Biochemist: What is the target, and where does the antibody meet it?

Structural biologist: It is a DUF3630 family protein from Pseudomonadota. The modelled site spans several strands, a short helix and neighbouring loops. All structures and outcomes here are computed, and none has been confirmed by experiment.

Biochemist: The target sequence is: MAKTYLFLKPSELPLSASDLSAESVSPIGAEEVATCLKQALPSLAWSSPTEASGETENGWVEFSQPGEGSTRSLALRCSLRSDYSSLVQSLCDRFGWVAFDQTPMMFQPHRIPTAV

The starting Fv, numbered sequentially along each chain, is: VH: QVQLPESGPRLVKPSETLSLTCSVSGESINSNGKIWTWIRQHPGKGLEWIGNIYPNGETNYSPSLKTRLTISIDTSKNQFYLRLNSATAADTAVYYCARFDFRFSEELPLYYYIAVWGQGTTVTVSS VL: DIVMTQSPLSLPVTPGEPASISCRSSQSLVNIGGNYSLDWYLQKPGQSPQLLIYLYSKRASGVPDRFSGSGSGTYFTLKISRVEAEDVGVYYCMQNVQKPPTFGQGTKVEIK

Predicted structure:
């Protein structure tokens, strides 16, 4: 069993969930994701240009980008048994991403997560 | 089972305010990922989205109705409301409250769909 | 606003035969994820609308597999492989890619 977080790169911050659209989100390409994740999580093993996994302080993680070519999202699959919210928040803070968990709660840079 | 009964006056005079209540039963109106919505259906015509309200009070309104429209929420009563000022005959319709669900998956990021509809209430604007 | 145009507006059918409804949008319905935010709703006589298809091709819970959705960009189709008597009513497409969400005019499906 796993839980999923979804990361997006907003065109402007802060982003209200009610303003979410194709116009309020920028592409987040595989090269950009790889650069960002290698900086933040250098121990990840890359099985393809769009898939990486490994152990973190928070537990096991699997990152992937669905679809081909340039994409607008990054998925994090992780263990139900561990709390990954601090990792998710740190990635948002560092790279200017927003993230959603499955409840859903929205994470933004330097802000407390809010219910959608 | 979630139900969204609408209530309010069935007859409204022109220039008066059309006011409706949606009483949410079977779940908390303050549930994450649920977006409380008003939709109407004009006689013999199709559906028109009016506006919505998030549990945190944020709203979106149809541009054509925005100047006359207020949607509000009362989490303690588990209700949300529609007020449409300066009613005209063009506002005669069946009014539905509805629940949009905010969802995502690994393969299918962020999506909204109407998961639950109320039974609808007919409001007639006539002198 | 994105204009949604359905065709046909009236569709008489014979039970057991296939049916097809089209929906055209004035703009692309591609969403953030590269999918299409196009839904299909059925309003049976005397009832409120109910969700059939979301994300242009995904069946809602409890919807029989005789219903299928397809399309891309600005043109989408709902197909019923073998129409049953319970399938009568008005079918609406709806876009939810930008505000305000907008509906097609409806297609009335009835037994001829």
């Amino acid at each position: 069993m796993a839980k999923t977080y979804l990361f997006l790169k907003p065109s402007e911050l802060p982003l209200s969930a009610s303003d979410l659209s194709a116009e309020s989100v920028s592409p987040i390409g595989a090269e950009e994701v790889a650069t960002c994740l290698k900086q933040a999580l250098p121990s990840l093993a890359w099985s393809s240009p769009t898939e990486a996994s490994g152990e973190t302080e928070n537990g096991w993680v699997e990152f992937s980008q669905p679809g081909e070519g340039s994409t607008r999202s990054l998925a994090l699959r992780c263990s139900l048994r561990s709390d990954y919210s601090s990792l998710v928040q740190s990635l948002c803070d560092r790279f200017g991403w927003v993230a959603f968990d499955q409840t859903p709660m929205m994470f933004q840079p330097h802000r407390i997560p809010t219910a959608v | 089972q979630v139900q969204l009964p609408e209530s309010g006056p069935r007859l409204v005079k022109p220039s008066e305010t059309l006011s409706l209540t949606c009483s949410v039963s079977g779940e908390s109106i303050n549930s994450n990922g649920k977006i409380w919505t008003w939709i109407r259906q004009h006689p013999g015509k199709g559906l028109e989205w009016i506006g919505n309200i998030y549990p945190n009070g944020e709203t979106n309104y149809s541009p054509s109705l925005k100047t006359r429209l207020t949607i509000s929420i009362d989490t303690s009563k588990n209700q949300f409301y529609l007020r449409l000022n300066s009613a005209t005959a063009a506002d005669t319709a069946v009014y539905y409250c509805a629940r949009f669900d905010f969802r995502f998956s690994e393969e299918l990021p962020l999506y909204y769909y109407i998961a639950v509809w109320g039974q609808g209430t007919t409001v007639t604007v006539s002198s | 606003d994105i204009v949604m145009t359905q065709s046909p507006l009236s569709l008489p059918v014979t039970p057991g035969e296939p049916a097809s409804i089209s929906c055209r949008s004035s703009q692309s319905l591609v969403n953030i994820g590269g999918n299409y935010s196009l839904d299909w709703y059925l309003q049976k006589p005397g009832q409120s609308p109910q969700l059939l298809i979301y994300l242009y091709s995904k069946r809602a819970s409890g919807v029989p597999d005789r219903f299928s959705g397809s399309g891309s960009g600005t043109y989408f189709t709902l197909k019923i492989s073998r129409v049953e008597a319970e399938d009568v009513g008005v079918y609406y497409c709806m876009q939810n890619v930008q505000k305000p969400p907008t509906f097609g005019q409806g297609t009335k499906v009835e037994i001829k």

What does VH E58D do? The glutamate, in CDR-H2, hydrogen-bonds to target S16 and S18.

Structural biologist: Computed binding goes up, so this becomes the baseline, the design that further changes build on and are compared with. Aspartate keeps the bond to target S16, and VH N60 gains one to the backbone of target S18. The shorter acid may let the loop settle closer to the helix.

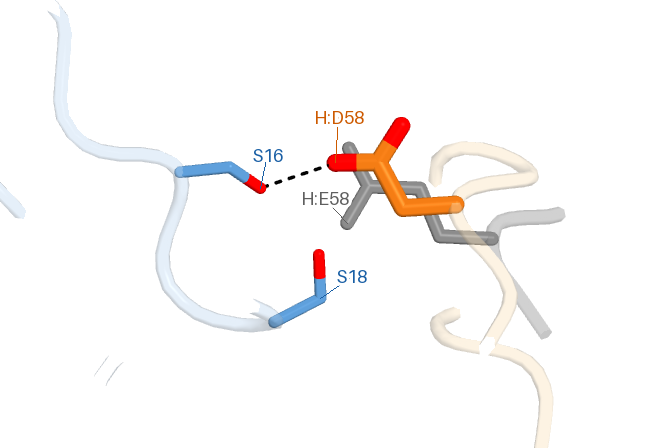
VH E58D beside target S16 and S18, with the old side chain gray, the new one orange and target residues blue. Dashes in these pictures mark polar contacts in a single prediction; the description keeps to bonds found in a majority of the models.

Biochemist: What about VH G33S with VH Y112F? The glycine shares a backbone hydrogen bond with target V116, while the tyrosine grazes target A17 and L20.

Structural biologist: Predicted binding is reduced, and the baseline stays. Serine keeps the bond and adds contact with target P104, but phenylalanine has no lasting partner. VH Y54, VH L110 and VL I32 lose target V116, L8 and L20, respectively. Either change could be disturbing that hydrophobic packing.

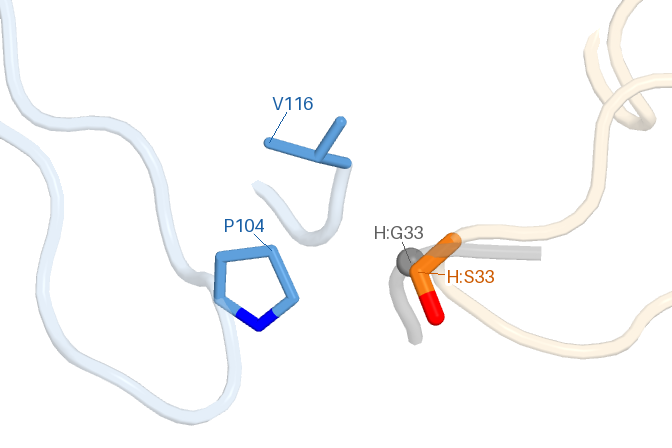
VH G33S with target P104 and V116.

Biochemist: How does VH L110R with VL I32M fare? The leucine rests against target L6 and L8, the isoleucine against target L20, S21 and V25.

Structural biologist: The pair is predicted to be very harmful and is dropped. The antibody cannot be placed reliably, so its new contacts are unknown. Burying a charge among leucines is a plausible cause, though the methionine may contribute.

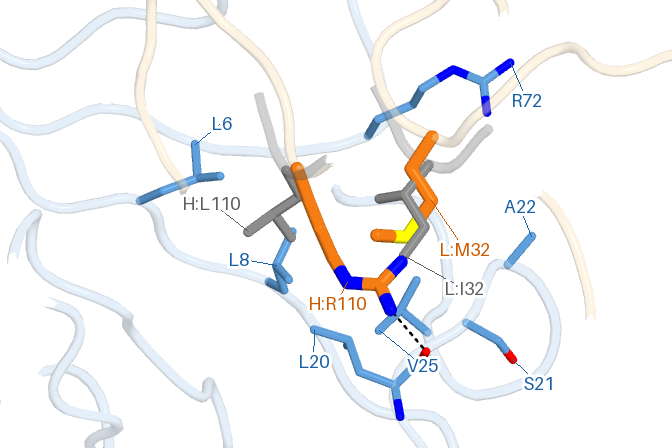
VH L110R and VL I32M with target L6, L8, L20, S21 and V25.

Biochemist: And VH N32L with VH G33M, in CDR-H1? The asparagine touches target A115, and the glycine has that backbone bond to target V116.

Structural biologist: Computed binding goes down sharply, so neither is kept. No dependable arrangement of the complex emerges. Two bulky side chains may crowd the end of the target chain, or the loop may need glycine's flexibility.

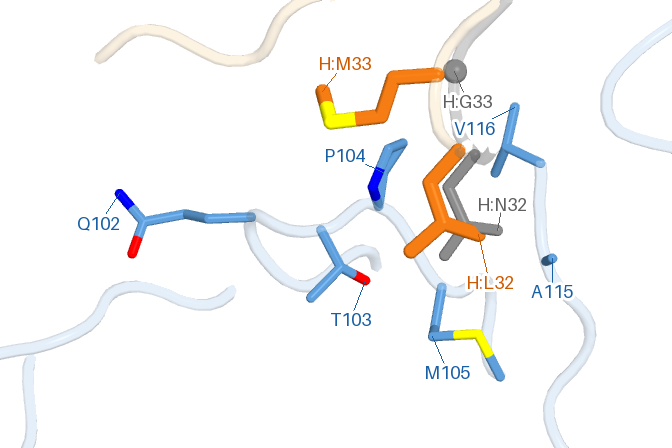
VH N32L and G33M laid onto the baseline pose, near target T103, P104, A115 and V116.

Biochemist: What happens with VL V30L? This CDR-L1 valine has no consistent contact with the target.

Structural biologist: Predicted binding is essentially unchanged, and valine stays. Leucine finds no steady partner either, although VH P109 picks up target L6. The extra carbon probably has little to reach in this pose.

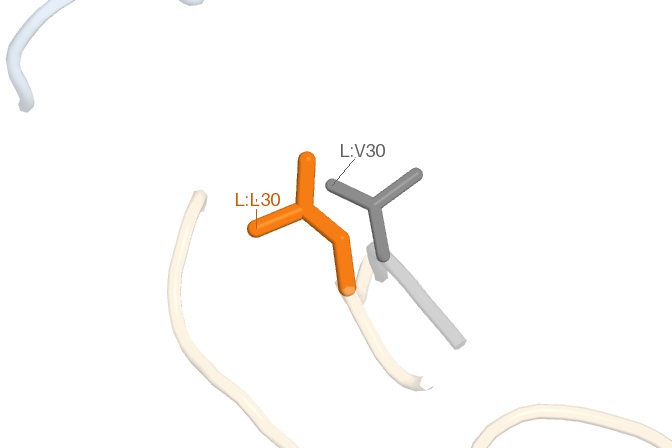
VL V30L, with no target residue near enough to draw.

Biochemist: What about VH F104Y, in CDR-H3? The phenylalanine lies against target T4, L6, F100, D101 and Q102.

Structural biologist: That design is inferior by the score and is set aside. Tyrosine hydrogen-bonds to target T4 and reaches Y5 but loses F100, while VH Y54 loses target V116. The new polar bond apparently does not repay the lost hydrophobic contact.

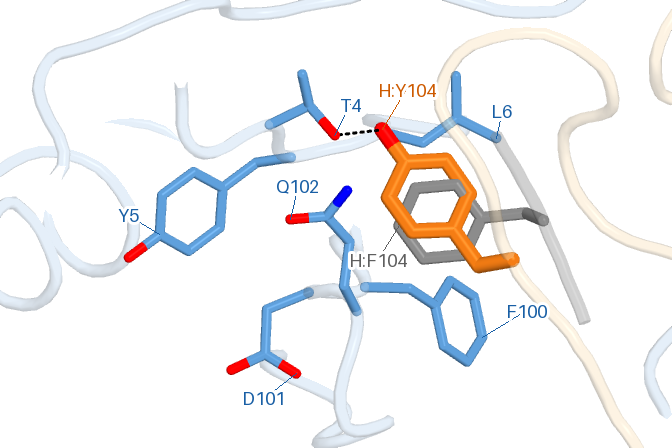
VH F104Y among target T4, Y5, L6, F100, D101 and Q102.

Biochemist: Suppose that same change, VH F104Y, comes with VH N60V. The asparagine hydrogen-bonds to the backbone of target S18.

Structural biologist: Together they are predicted to diminish binding, so the baseline holds. Valine's side chain cannot hydrogen-bond and only brushes target S18. Tyrosine now bonds to the backbone of target Y5 but again misses F100. Since tyrosine is unfavorable alone, the valine's share is unclear.

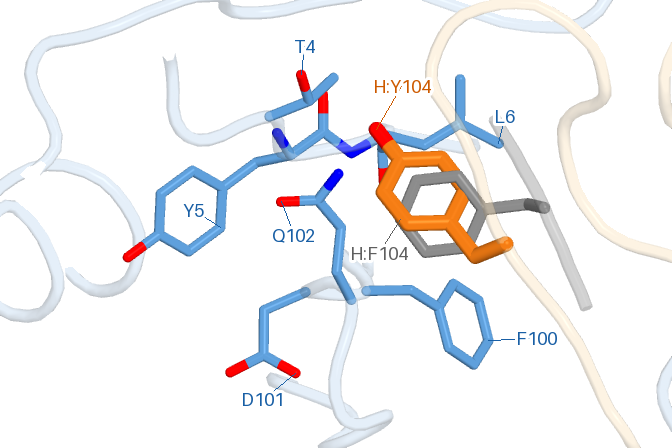
VH F104Y with target T4, Y5, L6 and F100.

Biochemist: How about VH F102M with VH F104L? The first ring contacts target L20, F100, P104 and V116, and the second target T4, L6, F100, D101 and Q102.

Structural biologist: Predicted binding is improved, and both enter the baseline. Methionine retains target F100 and V116, and leucine retains T4, L6, F100 and Q102. VH L110 shifts from target L6 and L8 to L20, while VH P109 meets target L6 and VH D58 meets target S18. Nonaromatic hydrophobic side chains may fit around target F100 more easily than rigid rings, but neither change can be credited alone.

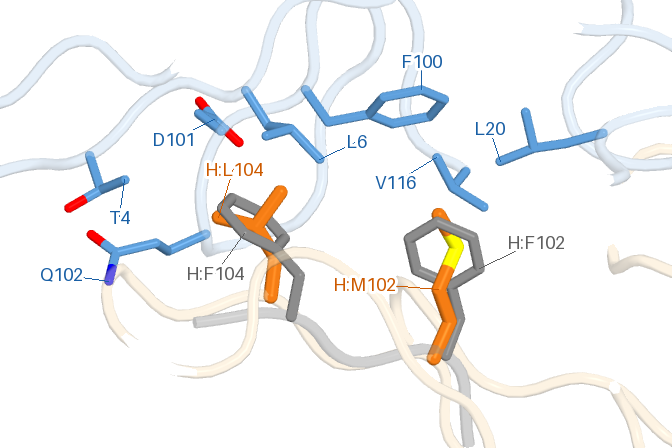
VH F102M and F104L with target T4, L6, L20, F100 and V116.

Biochemist: What does VH Y54H do? The tyrosine covers target A17, S18 and V116.

Structural biologist: It is predicted to be harmful, so tyrosine remains. Histidine holds only target S18. VH N32 gains a bond to the backbone of target P104, but the smaller, more polar ring seems unable to bridge the helix and the end of the target chain.

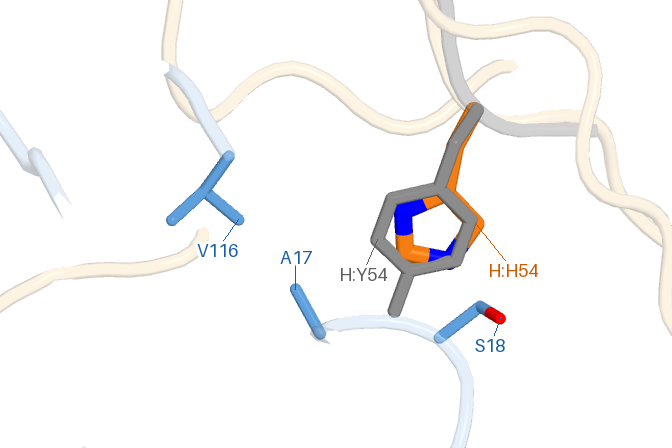
VH Y54H beside target A17, S18 and V116.

Biochemist: And VH Y54V, replacing the same tyrosine with the same partners?

Structural biologist: Computed binding goes down steeply, and the change is discarded. The pose is too uncertain to read contacts from. Taken with histidine, this suggests the position needs a large ring's reach, which a short, branched side chain lacks.

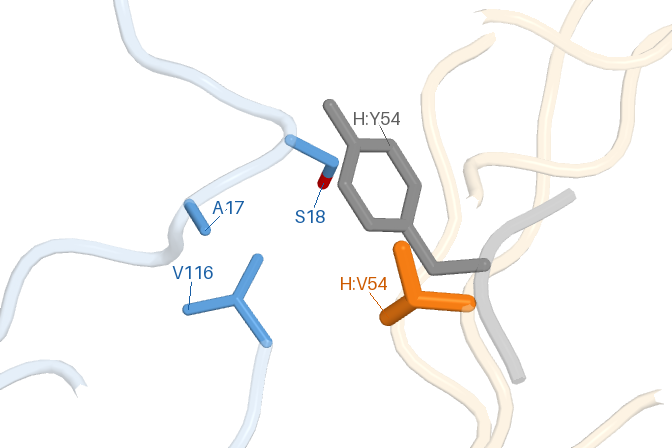
VH Y54V with target A17, S18 and V116.

Biochemist: What about VL N31D? The asparagine has no stable partner on the target.

Structural biologist: This change is predicted to boost binding and is carried forward. Aspartate lightly touches target R72. VL I32 adds target A22, VH L104 adds target D101, and VH L110 trades target L20 for L6. Attraction to the positive arginine may help, although no salt bridge appears.

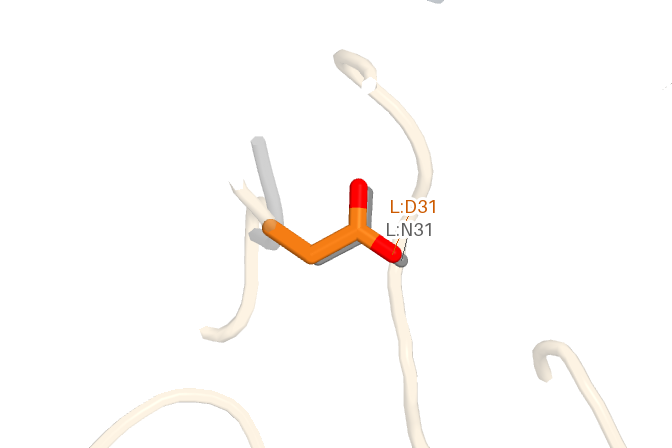
VL N31D, with no target residue close enough to show.

Biochemist: How does VL Y56H with VL K99Q fare? The tyrosine makes no persistent contact, and the lysine hydrogen-bonds to the backbone of target S18.

Structural biologist: By the score, it is inferior to the baseline, which stands. Histidine just reaches target E68, glutamine has no steady contact, and VH D58 loses its hold on target S18. A weakened polar network at the helix is a likely cause, though the changes are not separated.

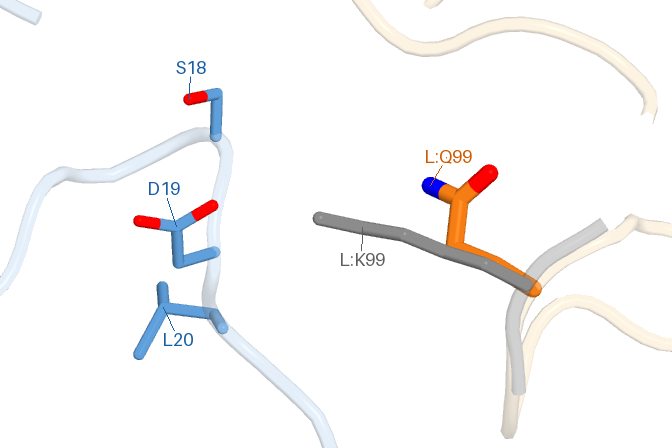
VL K99Q near target S18, D19 and L20.

Biochemist: What about VL G33R with VL Y56Q? The glycine skims target P66 and S73, and the tyrosine again has no regular partner.

Structural biologist: Predicted binding is greatly reduced, and neither is retained. Arginine lies against target L6, while glutamine stays unengaged. VH P109 loses target L6, VH N32 loses target T103, and VH D58 stops packing against target S18. A long, charged side chain may push the interface out of position, though the glutamine could also matter.

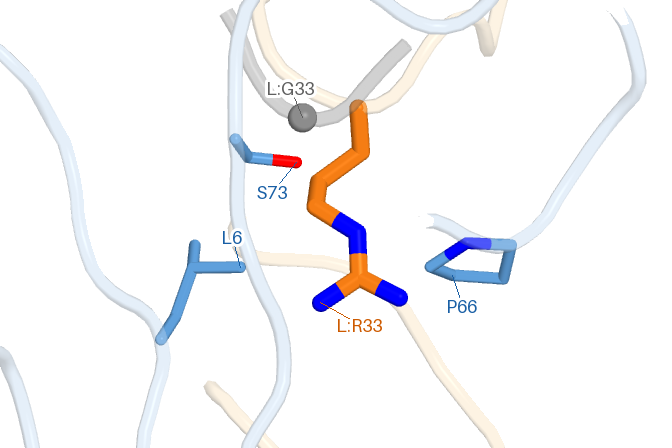
VL G33R with target L6, P66 and S73.

Biochemist: And VH Y111A with VL I32V? The tyrosine has no sustained target contact, and the isoleucine sits against target L20, S21, A22 and V25.

Structural biologist: The pair is predicted to be helpful and joins the baseline. Valine keeps target L20, S21 and V25, exchanging A22 for L8. Hydrogen bonds involving backbone appear between VL D31 and target R72, and between VH E106 and target A2. VL V30 reaches target G69, though some CDR-H3 packing is lost. Less bulk may let CDR-L1 sit closer, but either change could be responsible.

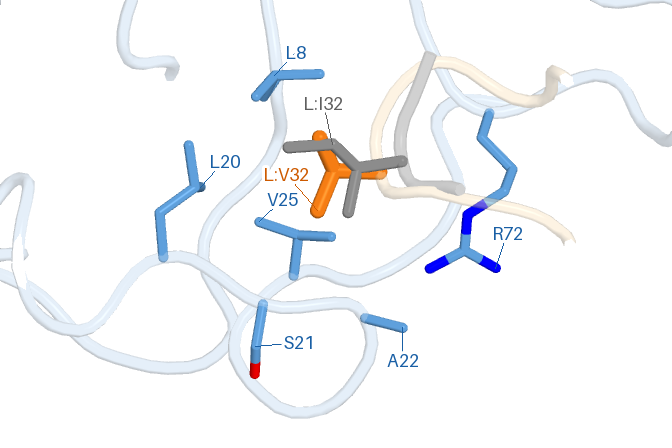
VL I32V among target L8, L20, S21, A22 and V25.

Biochemist: What does VL G33L do? The glycine now makes a backbone hydrogen bond with target S73.

Structural biologist: The design is far inferior by the score, so glycine stays. Leucine contacts target L6, which VH L110 loses, and VH E106 lets go of target A2. Arginine also reaches L6 from here, so bulk seems a likelier problem than charge.

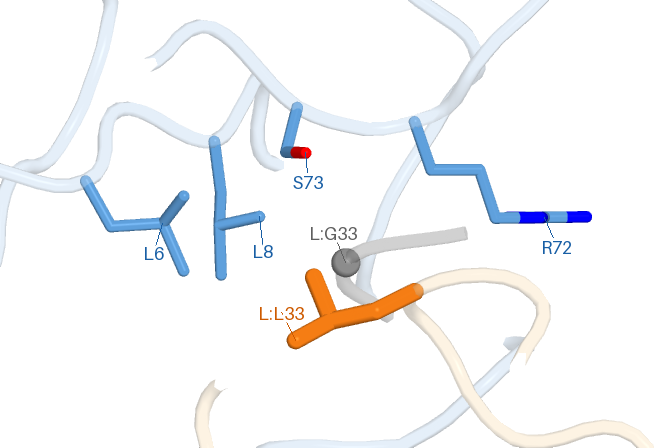
VL G33L with target L6, L8, R72 and S73.

Biochemist: What about VH N32S? The asparagine now rests on target T103.

Structural biologist: It is predicted to be harmless but brings no clear gain, so the baseline keeps asparagine. Serine hydrogen-bonds to the backbones of target P104 and V116 and touches A115. These contacts do not explain why the outcome is level.

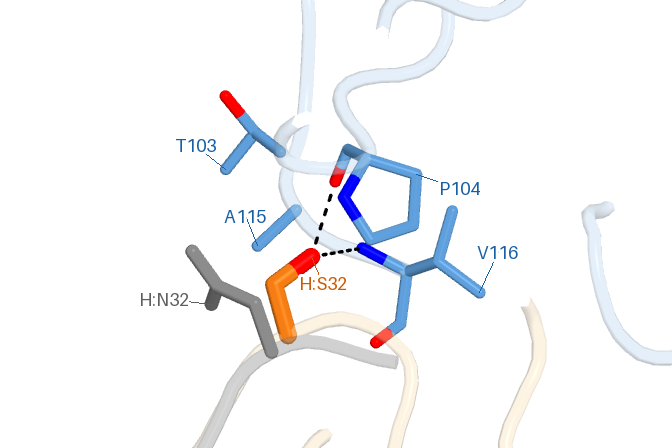
VH N32S with target T103, P104, A115 and V116.

Biochemist: Which design comes out best overall?

Structural biologist: The one carrying VH E58D, F102M, F104L and Y111A with VL N31D and I32V. Its predicted binding is greatly improved over the start, and its interface is modelled with confidence.

Its sequence is: VH: QVQLPESGPRLVKPSETLSLTCSVSGESINSNGKIWTWIRQHPGKGLEWIGNIYPNGDTNYSPSLKTRLTISIDTSKNQFYLRLNSATAADTAVYYCARFDMRLSEELPLAYYIAVWGQGTTVTVSS VL: DIVMTQSPLSLPVTPGEPASISCRSSQSLVDVGGNYSLDWYLQKPGQSPQLLIYLYSKRASGVPDRFSGSGSGTYFTLKISRVEAEDVGVYYCMQNVQKPPTFGQGTKVEIK

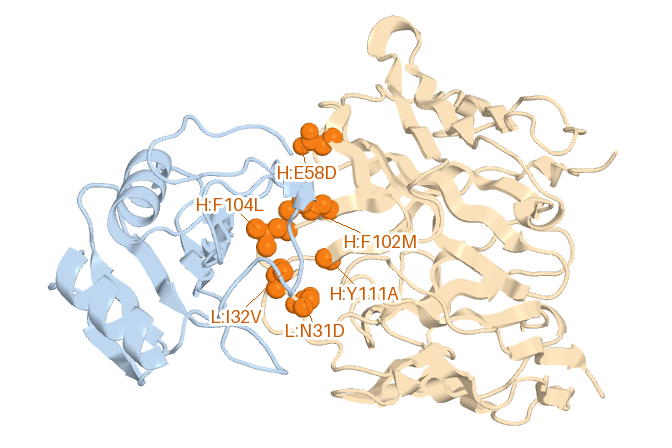
The whole final complex, with the target pale blue, the binder pale orange and side chains that differ from the start as orange spheres.

Biochemist: So what does this target want from a binder?

Structural biologist: The predictions favor hydrophobic CDR-H3 side chains over target L6, F100 and V116: methionine at VH 102 paired with leucine at VH 104, and leucine at VH 110. Beside them, VH E106 forms a salt bridge with target R77.

At the helix, they favor the large ring of VH Y54 and polar partners for target S16 and S18: the short acid VH D58, along with VH N60 and VL K99, which also pairs with target D19.

In CDR-L1, they favor an acid at VL 31 near target R72, a compact hydrophobic residue at VL 32, and glycine at VL 33. Valine at VL 32 is supported only together with alanine at VH 111. VL G34, N35, Y36 and Y56 engage the target loop around E68.

They disfavor bulk at VL 33, smaller residues at VH 54 and tyrosine at VH 104. On evidence from paired changes only, also avoid replacing VH G33, putting arginine at VH 110 or removing hydrogen bonds to target S18. An added contact is not enough to raise predicted binding, and it often comes with losses elsewhere in the interface.